User: How does a nanobody grip a site where greasy side chains lie among acidic and basic ones? The target is a DUF2249 domain-containing protein from Gammaproteobacteria.

Target sequence: MELVKIDRVRESLINQHTTPAREYQWQSLSKATISRATPTLFDELSIIFDTPDGPVYVTEMDPGFVPLIEALALDKQLPENWYVQVEAGRIFRLSLSNSS

Starting nanobody: EVQLVESGGGVVQPGGSLRLSCAASGFTISIAMMYWYRQAAGIERELIARINPFGHAIYVDSVKGRFTISRDNSENTMYLQMNSLRAEDTGLYYCAAAFYDRETGEDYDYWGQGTLVTVSS

Predicted starting complex, target first:
Amino acid sequence: MELVKIDRVRESLINQHTTPAREYQWQSLSKATISRATPTLFDELSIIFDTPDGPVYVTEMDPGFVPLIEALALDKQLPENWYVQVEAGRIFRLSLSNSS
Amino acid sequence: EVQLVESGGGVVQPGGSLRLSCAASGFTISIAMMYWYRQAAGIERELIARINPFGHAIYVDSVKGRFTISRDNSENTMYLQMNSLRAEDTGLYYCAAAFYDRETGEDYDYWGQGTLVTVSS
């Protein structure tokens, strides 16, 4: 169903586009971008993580989108109306403070 | 126990309307991706509409402009408003949900039992 998964027990993102699948610990991710700009034709919001293997996109239609925002406390770094602002074209560039 | 219960199916004339409901229990739909699928005789179950926790909906082309998916978090219920119904819309309609349980760390997929929609003269 989805090619990027969240593993909340291992605190990781799993990119299933690759063979074998690539796993990234949340603690190893330093930056996240929340943006309306996606590579698709649909007007979807995404969280974009920089990884050694390139950007990894988690779109707002991914069941893990809200859980990931909460797990990484991204909502605490954003204004309450962040979704509306991103929908209108604003880009948020966030540093994951407890990554290393 | 998680349950999804569809209702609102029935027999309707071409050009008519129906509103399907999917009542959820055992979880709150506010954090879930919610889906409508349909299955006509002789074909595989197909996704027709989905809606995310923020209310953003995506439809397959065959139903765009005729069907509207919506959610009411206060009633923990998803809806499918079906207008301008055609004979090819006849089938068994299923709701489904996907979410991650924050406390257990597990992801879940759940399905309803289906509600029958028949469009005939």

Advisor: It has to cover the nonpolar surface while leaving nearby charges a partner or access to water. Initially, the binder's CDR1 and CDR2 loops meet the target around M61, CDR2 also reaches F65 and W82, and CDR3 lies near I6 and P67. Numbering runs sequentially along each chain. All structures and binding effects here are inferred by computation, not measured.

User: What does the first round, R102V in the binder's CDR3, do?

Advisor: It comes out ahead in the prediction. Arginine forms a salt bridge with target E70 but also sits near the positive R8. Valine instead rests against target I6, P67 and A71, so nonpolar packing and relief from repulsion probably outweigh the lost bridge. This variant becomes the parent sequence, on which further swaps are made.

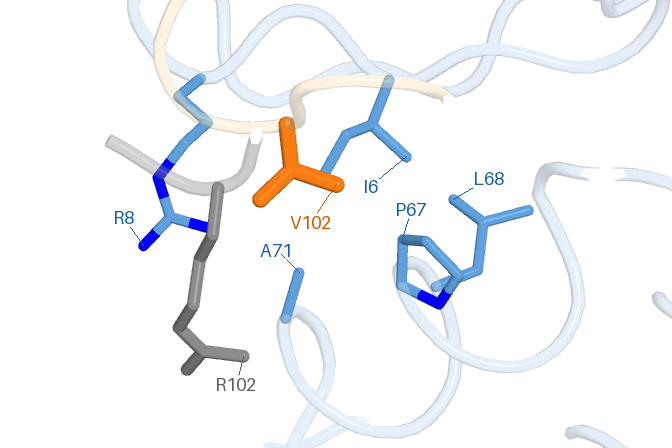
R102V near target I6, R8, P67 and A71, with the old side chain overlaid in gray, the new one in orange and the target in blue. Throughout, dashed lines are the polar contacts of just the one model drawn; the text follows the consensus of the predictions, so the two can differ.

User: And F99R, in the same loop?

Advisor: This swap is expected to help. Both side chains only graze target P63, so direct contact doesn't explain it. The backbone of binder G105 gains a hydrogen bond to target K5, suggesting that the loop settles differently. The parent sequence now carries R102V and F99R.

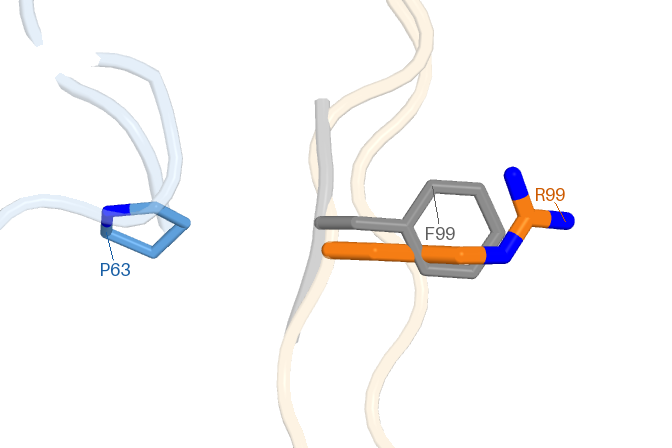
F99R beside target P63.

User: What about M33I, F54P, H56R and V102D together?

Advisor: The predicted effect is strongly negative, and no reliable bound arrangement emerges. In the parent sequence, M33 touches target M61 and P63, F54 nestles among F65, V66, W82 and Y83, and H56 hydrogen-bonds to E60 and the D43 backbone. Proline removes an aromatic ring and aspartate puts charge where valine meets nonpolar surface. Either could be costly, but no swap is isolated.

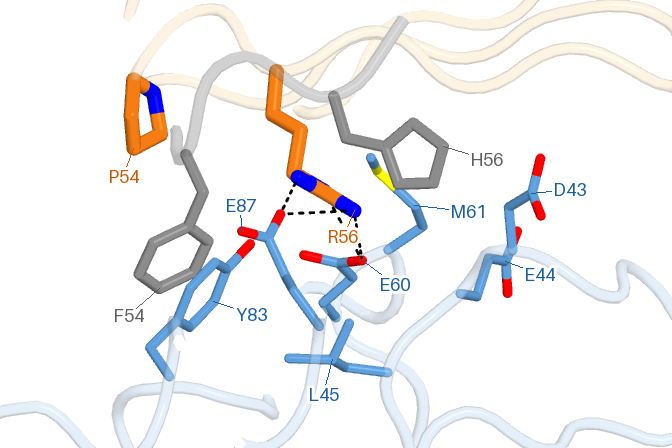
H56R and F54P, with target D43, E60, M61 and Y83.

User: How does A98K in CDR3 fare?

Advisor: It comes out about level in the prediction. Lysine leans on target P63 as alanine does. Nearby, binder Y100 and V102 gain hydrogen bonds to the target backbone, while H56 loses its bond to target D43 and some packing disappears. These shifts may cancel, and A98 stays.

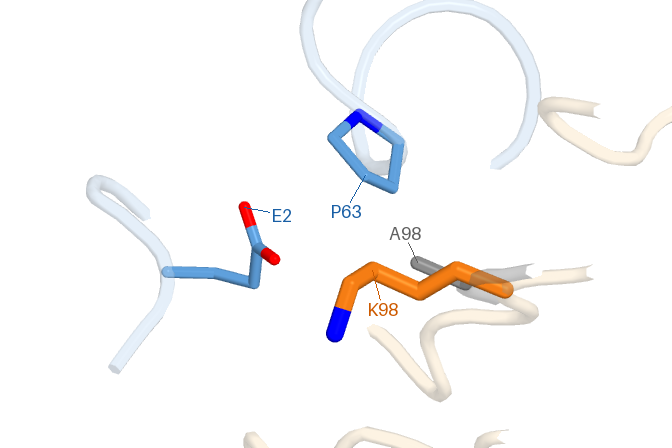
A98K near target E2 and P63.

User: Suppose a round combines M33W, H56R, Y100F and V102L.

Advisor: That set is expected to hurt badly, leaving the binder without a trustworthy placement. In the parent sequence, Y100 lies against target E2, K5, P63 and G64 and hydrogen-bonds to the I6 backbone. Phenylalanine lacks its hydroxyl, and larger residues at binder positions 33 and 102 may crowd the interface, though their separate effects are unknown.

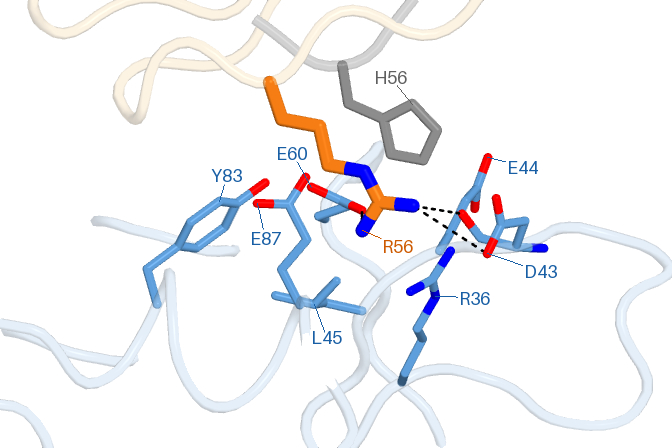
H56R among target D43, E44, E60 and E87.

User: What does Y100N do alone?

Advisor: It falls far behind in the prediction. Asparagine only skims the surface that tyrosine covers, and the bond to the target's I6 backbone is gone. Binder E103 also loses its salt bridge with target R8. A short amide apparently cannot replace the ring's reach and breadth.

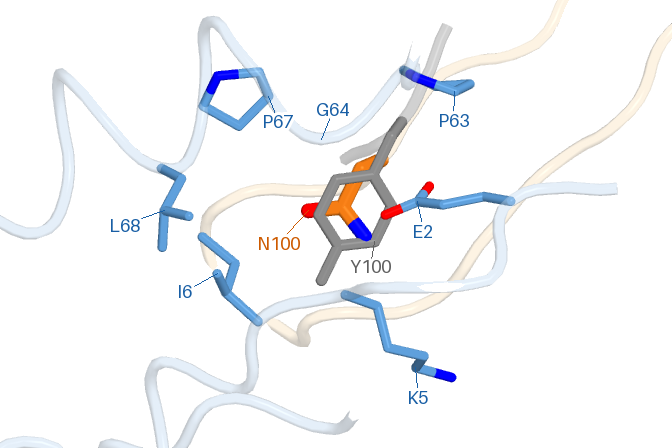
Y100N with target E2, K5, I6, P63 and P67.

User: And M33Y, H56R, I58N and D107N, spread across the three loops?

Advisor: Their predicted effect is large and negative. Some new contacts look attractive: binder Y33 hydrogen-bonds to the target backbone at E60 and D62, and R56 forms salt bridges with E60 and E87. However, neutralizing binder D107 gives up its salt bridge with target K5, its bond to the E2 backbone and its packing against M1. Binder G105 loses its bond to K5 too. Those losses may dominate, but this round cannot assign blame.

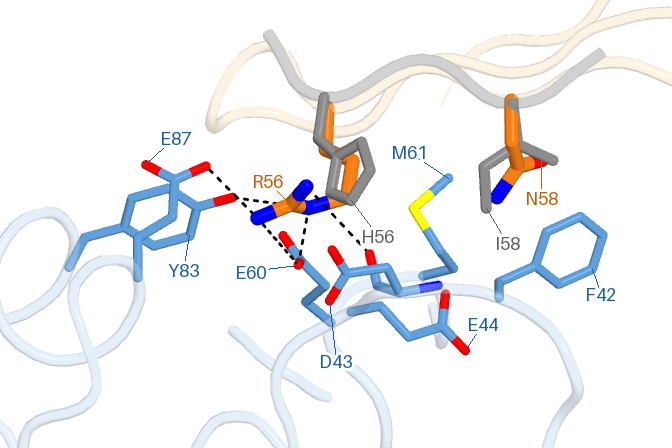
H56R and I58N near target F42, E60, M61 and E87.

User: What happens with Y100H?

Advisor: Histidine is expected to hurt a great deal. Of tyrosine's target contacts it keeps only G64, and the bond between binder G105 and target K5 disappears. A smaller, more polar ring seems unable to span this stretch.

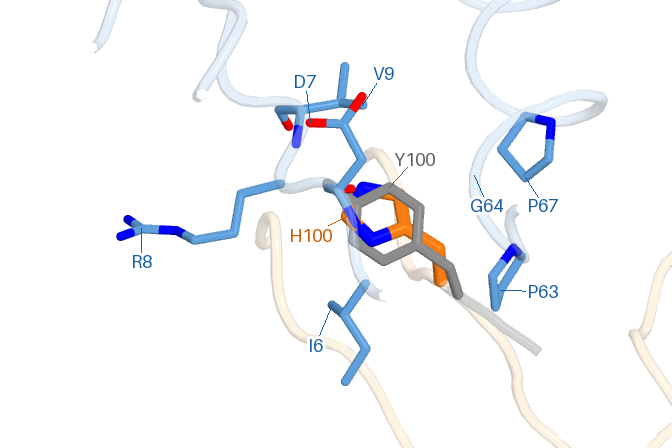
Y100H beside target I6, P63, G64 and P67.

User: How about Y35R in CDR1?

Advisor: The prediction puts it far behind, with no dependable picture of the complex. Binder Y35 only brushes target M61 and P63, so its contacts don't account for so large a drop.

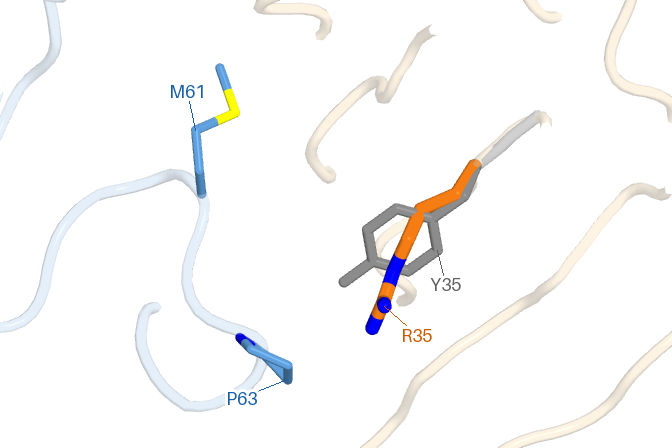
Y35R overlaid on the parent's pose, near target M61 and P63.

User: And the opposite charge, Y35E?

Advisor: Here too the predicted effect is sharply negative. Glutamate makes no lasting contact with the target, while binder I58 loses touch with target F42 and V102 with A71. Since both charges fare poorly, tyrosine may support the shape of the binding face, or this position may be too sheltered for a charge.

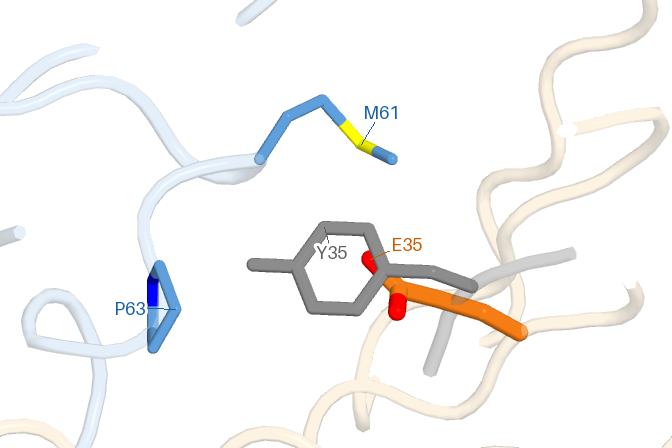
Y35E with target M61 and P63.

User: What follows from F54W, A57F, D107V and D109R?

Advisor: Together they are expected to hurt severely, and the binder cannot be placed with confidence. Tryptophan enlarges the ring facing the target's aromatic cluster, and valine cannot pair with target K5 as aspartate does. Binder A57 and D109 scarcely reach the target beforehand. Crowding and lost charge pairing are plausible causes, but they can't be separated.

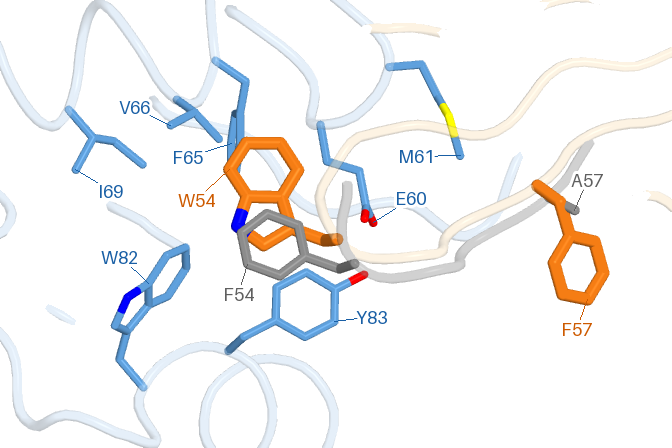
F54W and A57F overlaid on the parent's pose, with target M61, F65, W82 and Y83.

User: What about M33I by itself?

Advisor: The predicted effect is roughly neutral. Isoleucine keeps methionine's packing against target M61 and P63 and adds D62, so a similarly sized hydrophobic residue seems adequate. This swap alone therefore doesn't explain the third round. The parent sequence retains M33.

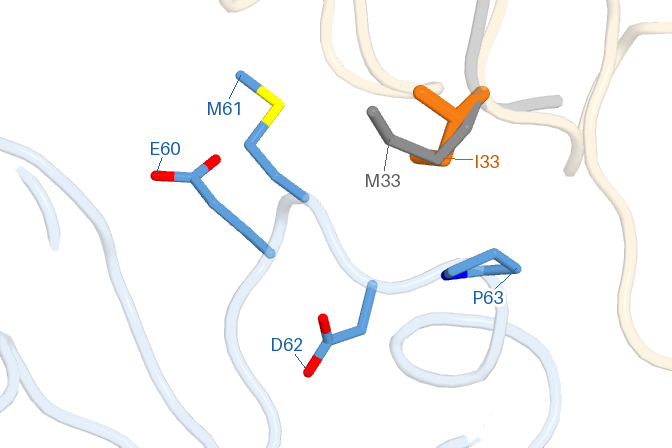
M33I beside target M61, D62 and P63.

User: How does Y100S compare with the parent sequence?

Advisor: It comes out behind in the prediction, though less so than asparagine or histidine. Serine hydrogen-bonds to target E2 and still touches P63, which may soften the loss. It lacks the bond to the I6 backbone, however, and binder V102 no longer rests on target I6 or A71.

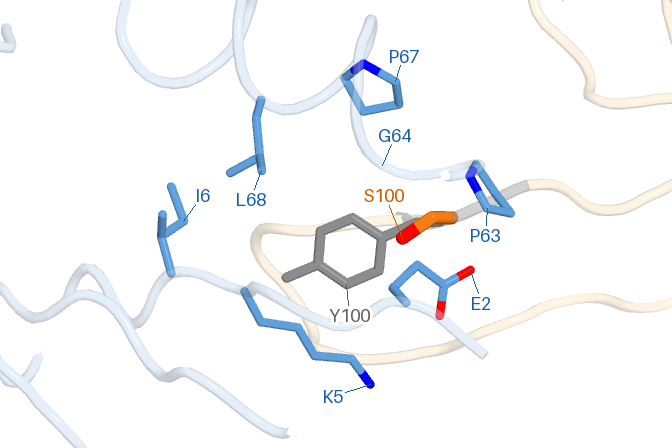
Y100S near target E2, K5, I6 and P63.

User: And R99S?

Advisor: This swap is expected to hurt. Arginine's glancing touch on target P63 gives way to no steady contact, and neighboring binder Y100 also loses P63. Arginine outranks both phenylalanine and serine here, perhaps through an indirect effect on CDR3, and it stays.

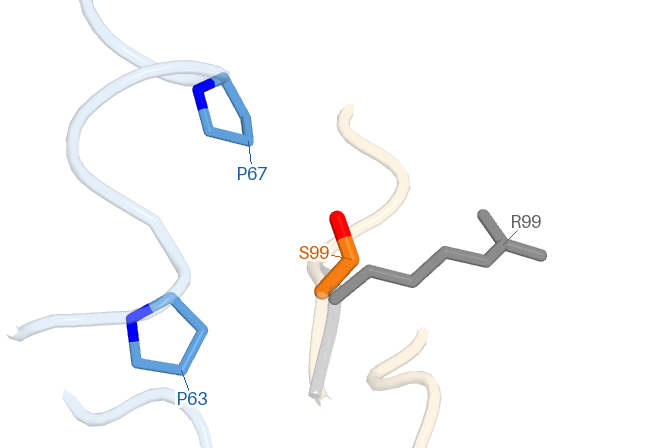
R99S with target P63 and P67.

User: What does a round of F54Y, H56R, G105A and D107N give?

Advisor: Its predicted effect is negative. Binder Y54 keeps phenylalanine's neighbors, and R56 pairs with target E60 and E87. In CDR3, A105 touches target D7 in place of glycine's bond to K5, and N107 loses the salt bridge to that same lysine. A looser hold on K5 is a possible cause, though no swap is tested alone.

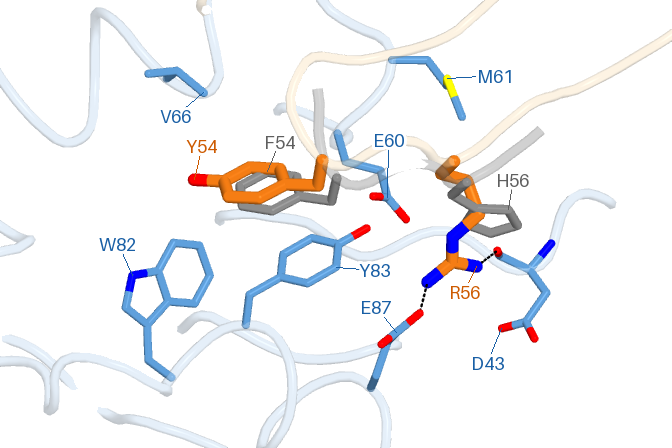
H56R and F54Y among target E60, V66, W82, Y83 and E87.

User: And a round of I31K, F54Y, I58Q and G105N?

Advisor: This combination comes out ahead in the prediction. Where binder I31 has no stable partner, lysine lies along target V66 and forms a salt bridge with E70. Binder Q58 preserves isoleucine's packing against target F42 and M61 while adding a hydrogen bond to E44. Y54 stays in the target's aromatic cluster, and N105 rests against K5 in place of glycine's backbone bond. Meanwhile, binder M33 loses target P63, and H56 its bond to D43. The new polar pairings may outweigh those losses, but the credit belongs to the set, and all four swaps enter the parent sequence.

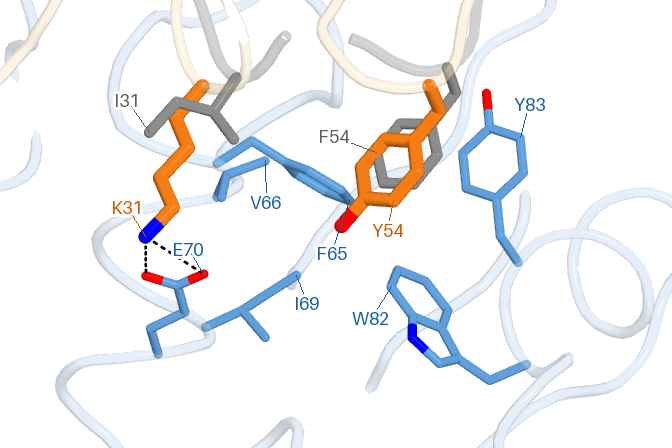
F54Y and I31K near target F65, V66, E70, W82 and Y83.

User: Which design ranks highest overall?

Advisor: The one carrying I31K, F54Y, I58Q, F99R, R102V and G105N. It comes out far ahead of the start in the prediction, with a confidently modelled interface.

Final sequence: EVQLVESGGGVVQPGGSLRLSCAASGFTISKAMMYWYRQAAGIERELIARINPYGHAQYVDSVKGRFTISRDNSENTMYLQMNSLRAEDTGLYYCAAARYDVETNEDYDYWGQGTLVTVSS

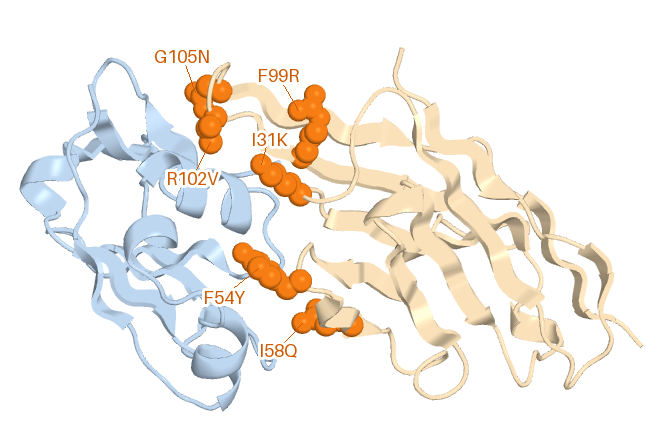
The whole final complex, with the target pale blue, the binder pale orange and side chains that differ from the start as orange spheres.

User: So what does this target want from a binder?

Advisor: The predictions favor nonpolar packing bordered by matched polar partners. The clearest evidence comes from single swaps. In CDR3, these favor tyrosine at 100 to cover target P63 and G64 and reach the I6 backbone, and valine over arginine at 102 against I6, P67 and A71. Binder R99 and Y35 also matter, despite hardly touching the target.

The modelled contacts suggest the rest: phenylalanine or tyrosine at 54 for the target's aromatic cluster, a medium hydrophobic residue at 33 for M61, and N52 and H56 for hydrogen bonds to E60. Around these, binder K31, Q58 and D107 pair with target E70, E44 and K5, respectively.

The predictions argue against shrinking binder Y100 or putting a charge at 35. Every set containing H56R or replacing D107 also falls behind, although neither change is isolated. They favor adding polar contacts while preserving the existing packing and CDR3's hold on the target's N-terminal stretch.